# Nanobody substitutions against MepM

The target was the bacterial murein DD-endopeptidase MepM.

Target sequence: MNKLVHAIFLTLSLSACAEQAVDCSVFDEQAKSKYILPFQKGESYKVEVATGHYRASNGGVGLYAVDFNMPIGTTIVAARAGEVVAVREQFEDWNGKDLAENFVFIKHADGTVARYFHLTHLGALVEEGEQVKQGQIIAKSGNTGQSGGPHLHFDVQTCGPNLPPHYNQKPCGQTLPVVFENTKPHQCGIEAGKVYKAI

Starting nanobody, numbered sequentially along the chain: QVQLQESGGGLVQPGGSLRLSCIASGRTFSIYTMGWFRQVPGKERTFVSGIEWDSDITYYVNSVKGRFTISRDRAKNTVYLQMNSLKPEDTAVYYCAAAIFENYRWYWGQGTQVTVSS

This is the structural model for those sequences.
Amino acid sequence: MNKLVHAIFLTLSLSACAEQAVDCSVFDEQAKSKYILPFQKGESYKVEVATGHYRASNGGVGLYAVDFNMPIGTTIVAARAGEVVAVREQFEDWNGKDLAENFVFIKHADGTVARYFHLTHLGALVEEGEQVKQGQIIAKSGNTGQSGGPHLHFDVQTCGPNLPPHYNQKPCGQTLPVVFENTKPHQCGIEAGKVYKAI
Amino acid sequence: QVQLQESGGGLVQPGGSLRLSCIASGRTFSIYTMGWFRQVPGKERTFVSGIEWDSDITYYVNSVKGRFTISRDRAKNTVYLQMNSLKPEDTAVYYCAAAIFENYRWYWGQGTQVTVSS
């Protein structure tokens, strides 16, 4: 019996963002979330892409990824405490090349991995093996790799960080639904087109 | 889906100025970012300047800061590059580029030649 049948049923819910109510039950209660917005308190940024909207543009960047629109060089903080398990920072902004993006990955105590993509050239402010606290400055945002403009791509995955999957490869590219405890209510997750302030 | 048309290239002496224009047209689309890139024969295309369409935040490669100015006219879907104090090393084919919200893909113009020579 083939295990892939369950994956097919889960992919049918991809249309919920466009045509039907978002399944809010997949998100944790915001007040109990382990995550804060990945930028400094007092800052506000618009979300360009959120839950369900990655499905069409690049062949499966994760369902629950969030793109925060922000200028190159914006200070990025750890959304949750963990260990830095991967760093890449050699690529130049505006390169437009898939697989040529800078990043920081942070592994949490529960084995999940937060991924911070499109960082600027030399924009990692932490090293592999470093322990980081929630809210610690970790990077500067950029426009590296296949990106339509300056932003932070943020997601959380269940897969280990040491070898990709490439960030858009399935099945290990499965993102987890994330809410952020330090901003305005977002009962069904972060919404595209809205501005969120880190409080 | 989106077509880009550059204009304003040409031959100019060192220290001179040119103004490039690029019009985006096509079916319904929403511009995310527009910018200018340049290419010298035998080399990769490189970034010159970019503008975020809604926020009007601008970016420049270091070699053109203070000499080039990017701007846009949202009503005309047009981006401009004012190039002042031109140097021989600015000689290249200049390409307009745009990314749109509908698919986040970059669309490219056909390029316009800029030649800075005595």

All structures, and all effects of substitutions on binding, were computed rather than measured.

Round 1. Adding D54S to the starting binder was predicted to make binding weaker. This CDR2 position only grazed target K46 with either side chain. Elsewhere, binder Y59 lost its hydrogen bond to the backbone of target I72, and binder Y104 came off target V49, which may explain the decline.

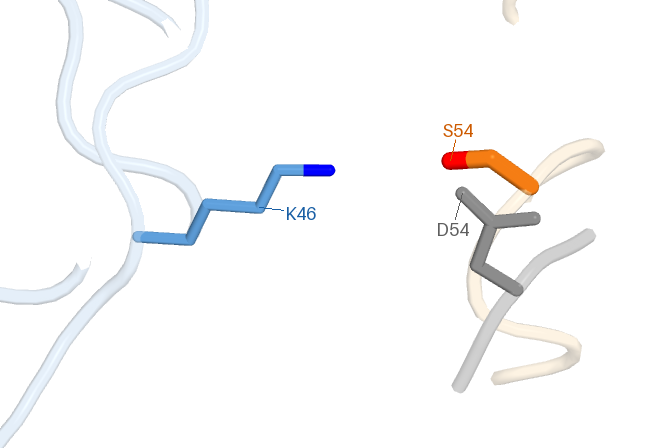
D54S near target K46, with the old side chain in gray, the new one in orange and the target in blue. The close-ups each come from a single predicted structure, whose polar contacts are dashed; only those that persist from model to model count as bonds in the text.

Round 2. F101W weakened predicted affinity for the target. Both aromatic rings lay against target E48 from CDR3, so the contacts offered no explanation. The starting design remained the running best.

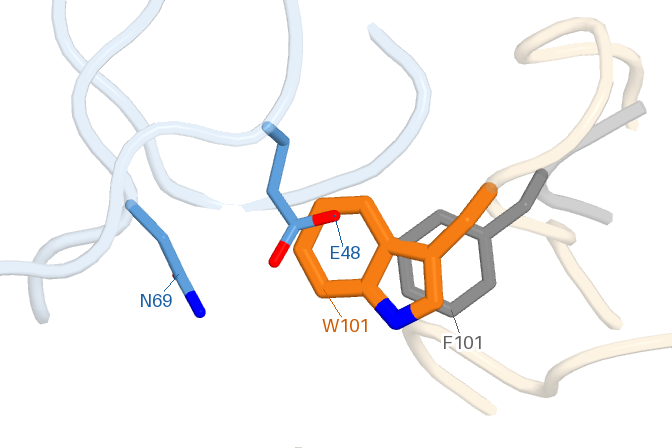
F101W with target E48 and N69.

Round 3. With Y32K/A99G in place, modelled binding was stronger than for the running best. In CDR1, K32 kept the tyrosine's packing against target G148 and G149. Its flexible, positively charged side chain also reached target E48 for a salt bridge, lay against H151 and hydrogen-bonded to the P150 backbone.

In CDR3, A99G removed a methyl group that had rested on target G148, while binder Y104 gained contacts with target D67 and H151 and a backbone hydrogen bond to G148. Both substitutions were carried forward, though neither could be credited alone.

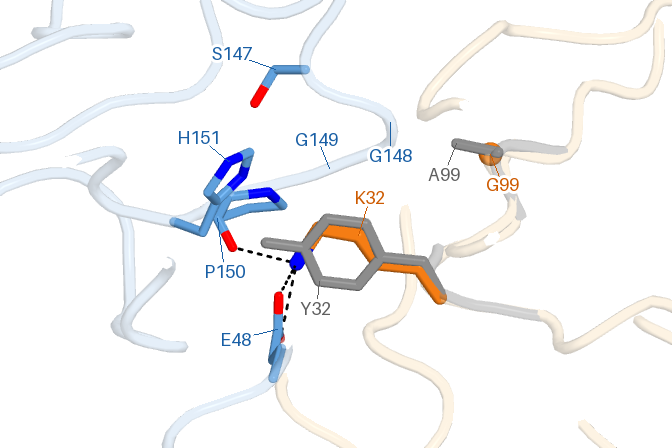
Y32K/A99G with target E48 and S147 through H151, the old binder overlaid on the new pose.

Round 4. E52D/D54S/Y104G was expected to tighten binding. The binder shifted on the target, and in CDR2 the shorter D52 exchanged packing against target P150 for a hydrogen bond to N69. Binder D54 had by now formed a salt bridge with target K46, which S54 replaced with hydrogen bonds to target E48 and N69.

In CDR3, Y104G gave up the tyrosine's contacts with target V49, D67 and H151, and its backbone hydrogen bond moved from target G148 to S147. All three substitutions were kept. Since D54S alone had been unfavorable, its effect may have depended on its neighbors.

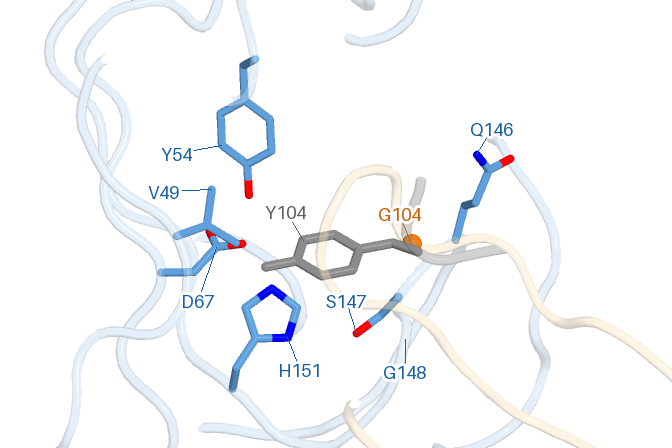
Y104G with target V49, D67, S147, G148 and H151.

Round 5. T33F/S54T/W106Q lowered computed affinity and was dropped. In CDR1, F33 still met target W94 and added G149 and P150, but lacked threonine's hydrogen bond to the target G148 backbone. T54 lost serine's hydrogen bonds. In CDR3, Q106 retained contact with target G148 but not W94 or the S147 backbone. The binder also shifted, so no single cause stood out.

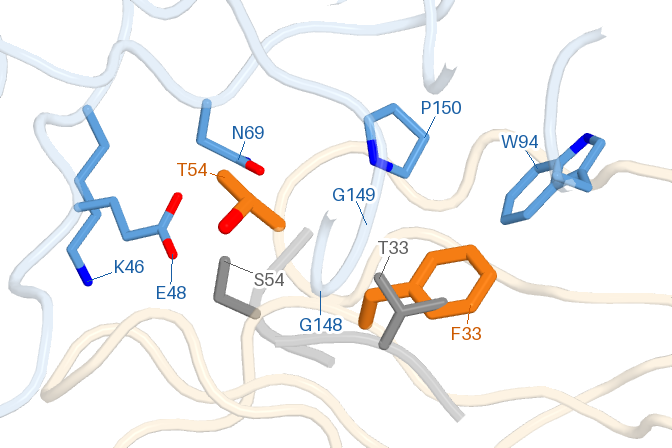
T33F/S54T with target E48, N69, W94 and G148 through P150.

Round 6. With I57M/Y59F, predicted binding was far weaker than for the running best. In CDR2, I57 had rested on target P71, and Y59 on target I72, W94 and P150. The variant could not be placed reliably, leaving its contacts unknown. This nonpolar patch may be sensitive to side-chain shape, and the original pair stayed.

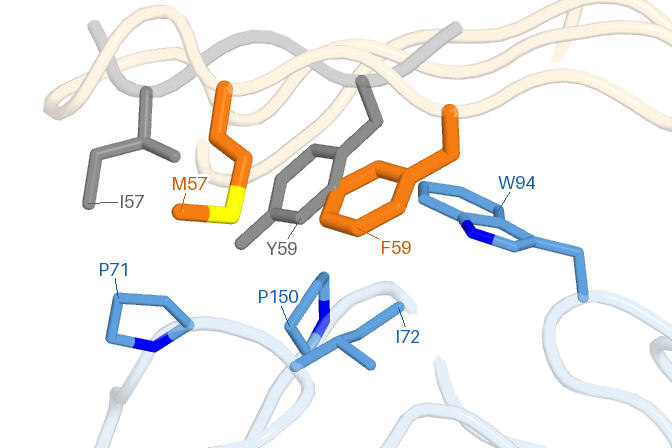
I57M/Y59F with target P71, I72, W94 and P150.

Round 7. Adding K32R/S54L/F101L was predicted to loosen binding. Despite keeping the positive charge, R32 only brushed target E48 and G148. L54 had no hydroxyl to bond with target E48 and N69, and position 101 moved from target V49 to E48 and H151. The combined loss of polar contacts may have outweighed that new packing, and the set was discarded.

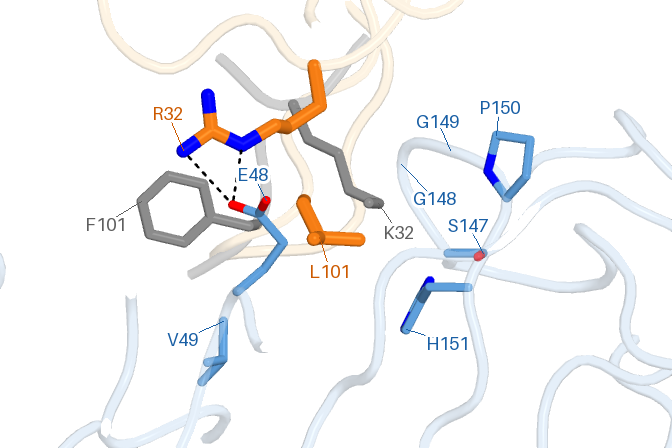
K32R/F101L with target E48, V49, G148 and H151.

Round 8. Y59L/I100M sharply reduced predicted affinity and was not kept. No dependable binding arrangement emerged. Binder I100 had hardly reached target G148, whereas Y59 had covered target I72, W94 and P150. Loss of the broad aromatic ring was therefore the likelier cause, although it was not isolated.

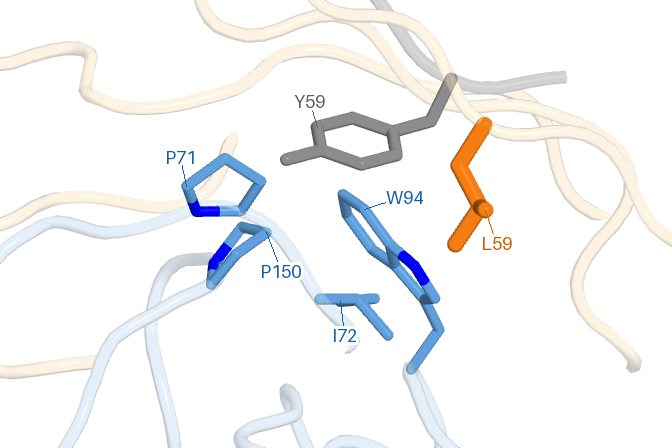
Y59L with target P71, I72, W94 and P150.

Round 9. With G99V/F101S/G104S in place, computed binding was much weaker than for the running best, which was retained. Previously, G99 had skimmed target G148, F101 had lain against target V49, and G104 had shared a backbone hydrogen bond with target S147. The variant's placement was too uncertain to show whether replacing the glycines or removing the ring mattered more.

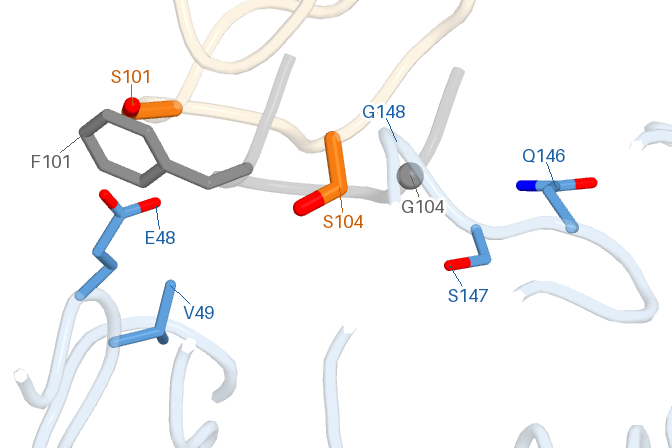
F101S/G104S with target E48, V49 and Q146 through G148, the variant overlaid on the earlier design's pose.

Round 10. Adding I100T was expected to make binding tighter. Both isoleucine and the smaller, more polar threonine made only marginal contact with target G148 from CDR3, so direct contacts did not explain the gain. T100 became part of the running best.

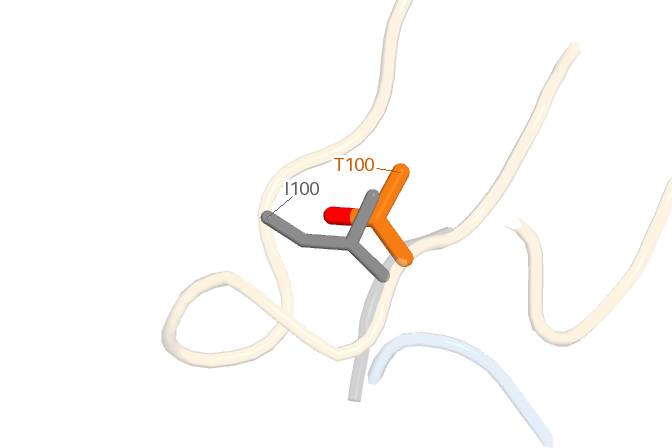
I100T, with no target residue close enough to be drawn.

Round 11. K32Q/Y59M greatly weakened modelled affinity and was rejected. Neutral Q32 still lay along target G148 and G149 but lost the E48 salt bridge, the H151 contact and the hydrogen bonds to N69 and P150. M59 kept target W94 and P150 but no longer reached I72. Either substitution, or both, could have been responsible.

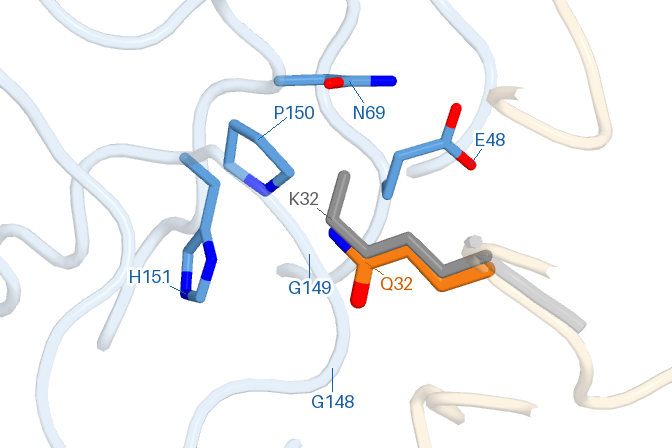
K32Q with target E48, N69 and G148 through H151.

Round 12. With D52R/F101R/N103D, predicted binding fell far below that of the running best. There, D52 sat near the like charge of target E48, F101 rested on that glutamate, and N103 in CDR3 met target Y54 while bonding through its backbone to target Q146. Arginine might seem suited to an acidic neighbor, but the variant had no reliable placement from which to read contacts. It was dropped.

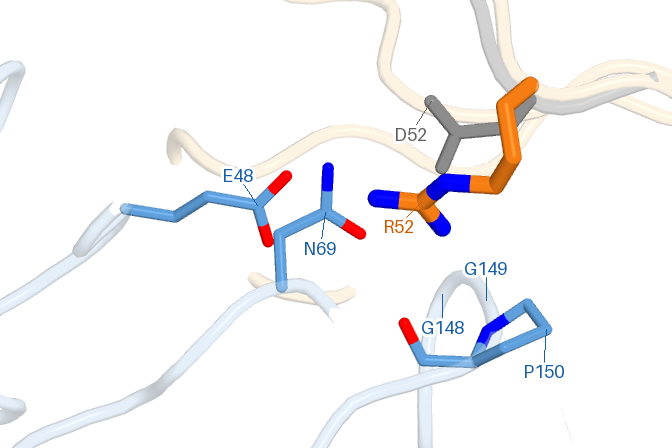
D52R with target E48, N69 and G148 through P150, the variant overlaid on the earlier design's pose.

Round 13. Adding W106H was predicted to make little difference to binding. Tryptophan had packed against target W94 and G148 and hydrogen-bonded to the S147 backbone, whereas the smaller histidine only grazed S147 and G148. Those tryptophan contacts thus appeared dispensable here, though W106 stayed.

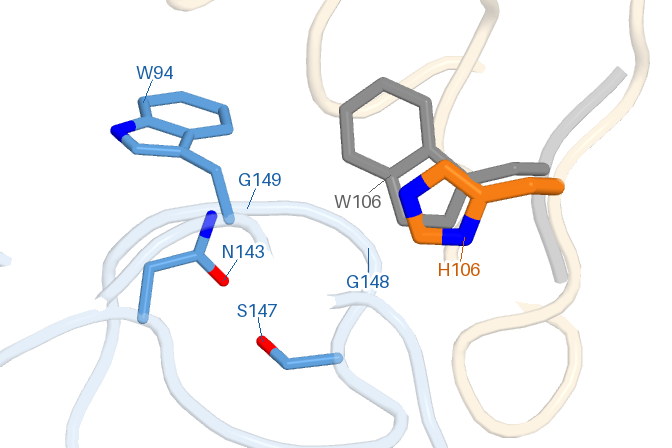
W106H with target W94, S147 and G148.

Round 14. N103V/W106L cut computed affinity severely and was discarded. V103 lost the contacts with target Y54 and Q146, and L106 kept only target G148. Binder K32 also lost its hydrogen bonds and its packing against target H151. Given the tolerance of W106H, the cause may have been V103, leucine specifically at 106, or the combination.

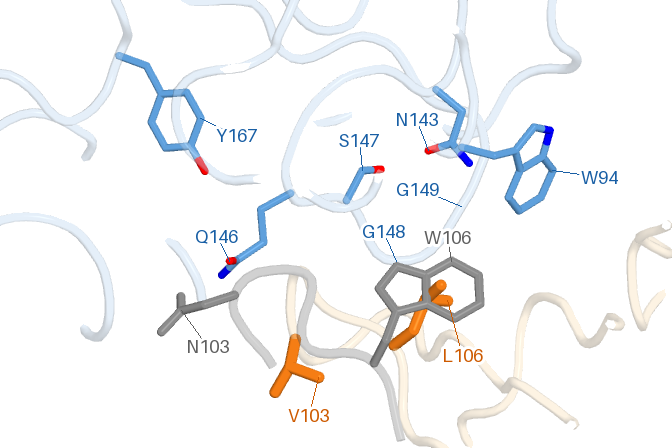
N103V/W106L with target W94 and Q146 through G149.

Round 15. With K32L in place, modelled binding was about the same as for the running best. Leucine lay against target E48 and G148 without lysine's salt bridge or hydrogen bonds, so these were evidently not essential. The close approach of binder D52 to target E48 also disappeared, and relief of that repulsion may have offset the losses. K32 was retained.

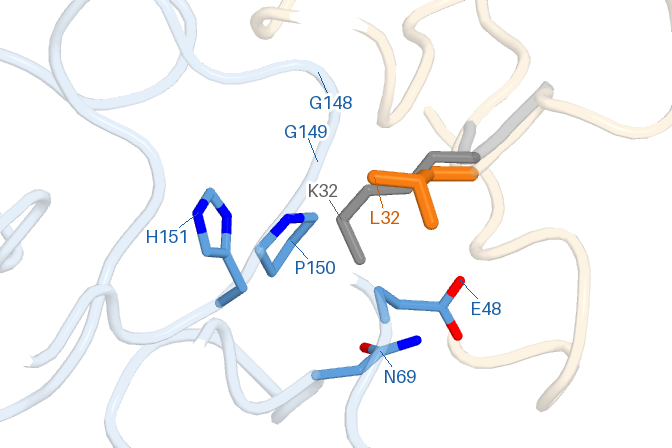
K32L with target E48, N69 and G148 through H151.

Round 16. K32N/T33H/S54K was expected to make binding far weaker. The short N32 scarcely reached target E48. H33 traded threonine's contact with target W94 and hydrogen bond to G148 for packing against G149 and P150. K54 gave up the hydrogen bond to target N69 and put a positive charge beside target K46. These changes plausibly compounded one another, and none was kept.

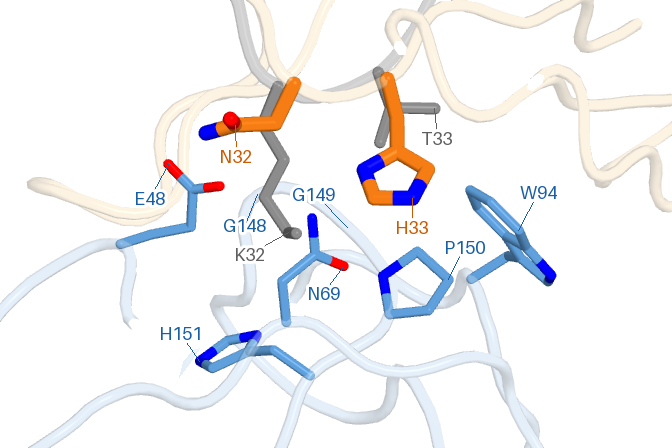
K32N/T33H with target E48, W94 and G148 through P150.

Round 17. G104E left predicted affinity essentially as it was. Where glycine had only skirted target Q146, S147 and G148, glutamate packed against the first two and hydrogen-bonded to the backbone of the third. However, it approached the negatively charged target D67, and binder N103 lost its bond to target Q146. Gains and losses may have cancelled, and G104 stayed.

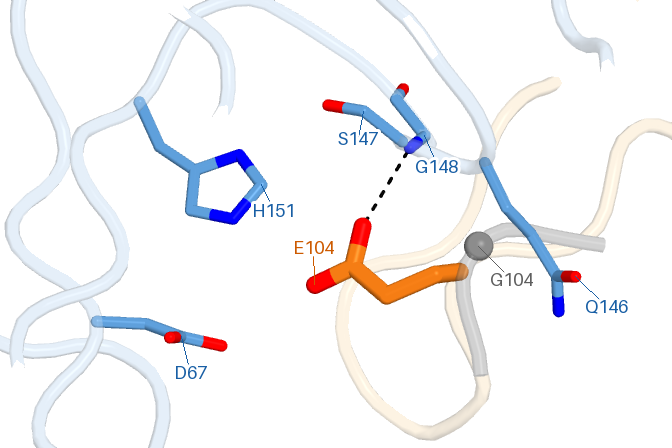
G104E with target D67, Q146 through G148 and H151.

The best design overall came from round 10 and carried Y32K/E52D/D54S/A99G/I100T/Y104G. It was predicted to bind far better than the starting nanobody, with a confidently modelled interface.

Final sequence: QVQLQESGGGLVQPGGSLRLSCIASGRTFSIKTMGWFRQVPGKERTFVSGIDWSSDITYYVNSVKGRFTISRDRAKNTVYLQMNSLKPEDTAVYYCAAGTFENGRWYWGQGTQVTVSS

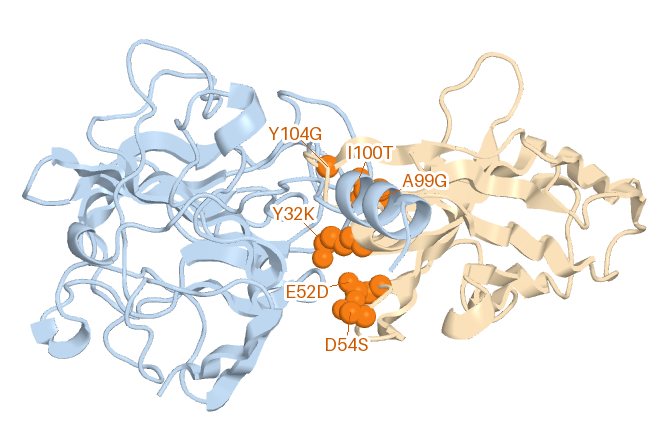
The final complex, with the target in pale blue, the binder in pale orange and side chains that differ from the start as orange spheres.

The predictions favored a binder that covers the target's nonpolar P71, I72, W94 and P150 with hydrophobic side chains, here I57, Y59 and framework F37 and F47. Polar contacts surrounded that patch: binder T33 bonded to the target G148 backbone, the small hydroxyl side chain of S54 bonded to target N69, and framework E44 paired with target K97. At binder position 32, lysine or leucine served against target E48 and G148. In CDR3, the predictions favored glycine at 99 alongside K32, threonine over isoleucine at 100 and phenylalanine over tryptophan at 101, with N103 against target Y54. They accepted glycine or glutamate at 104 and tryptophan or histidine at 106.

The changes to avoid were replacing binder Y59, T33 or N103, enlarging S54, and introducing arginine near target E48. Each was tried only alongside other substitutions, so those cautions are inferences from combinations.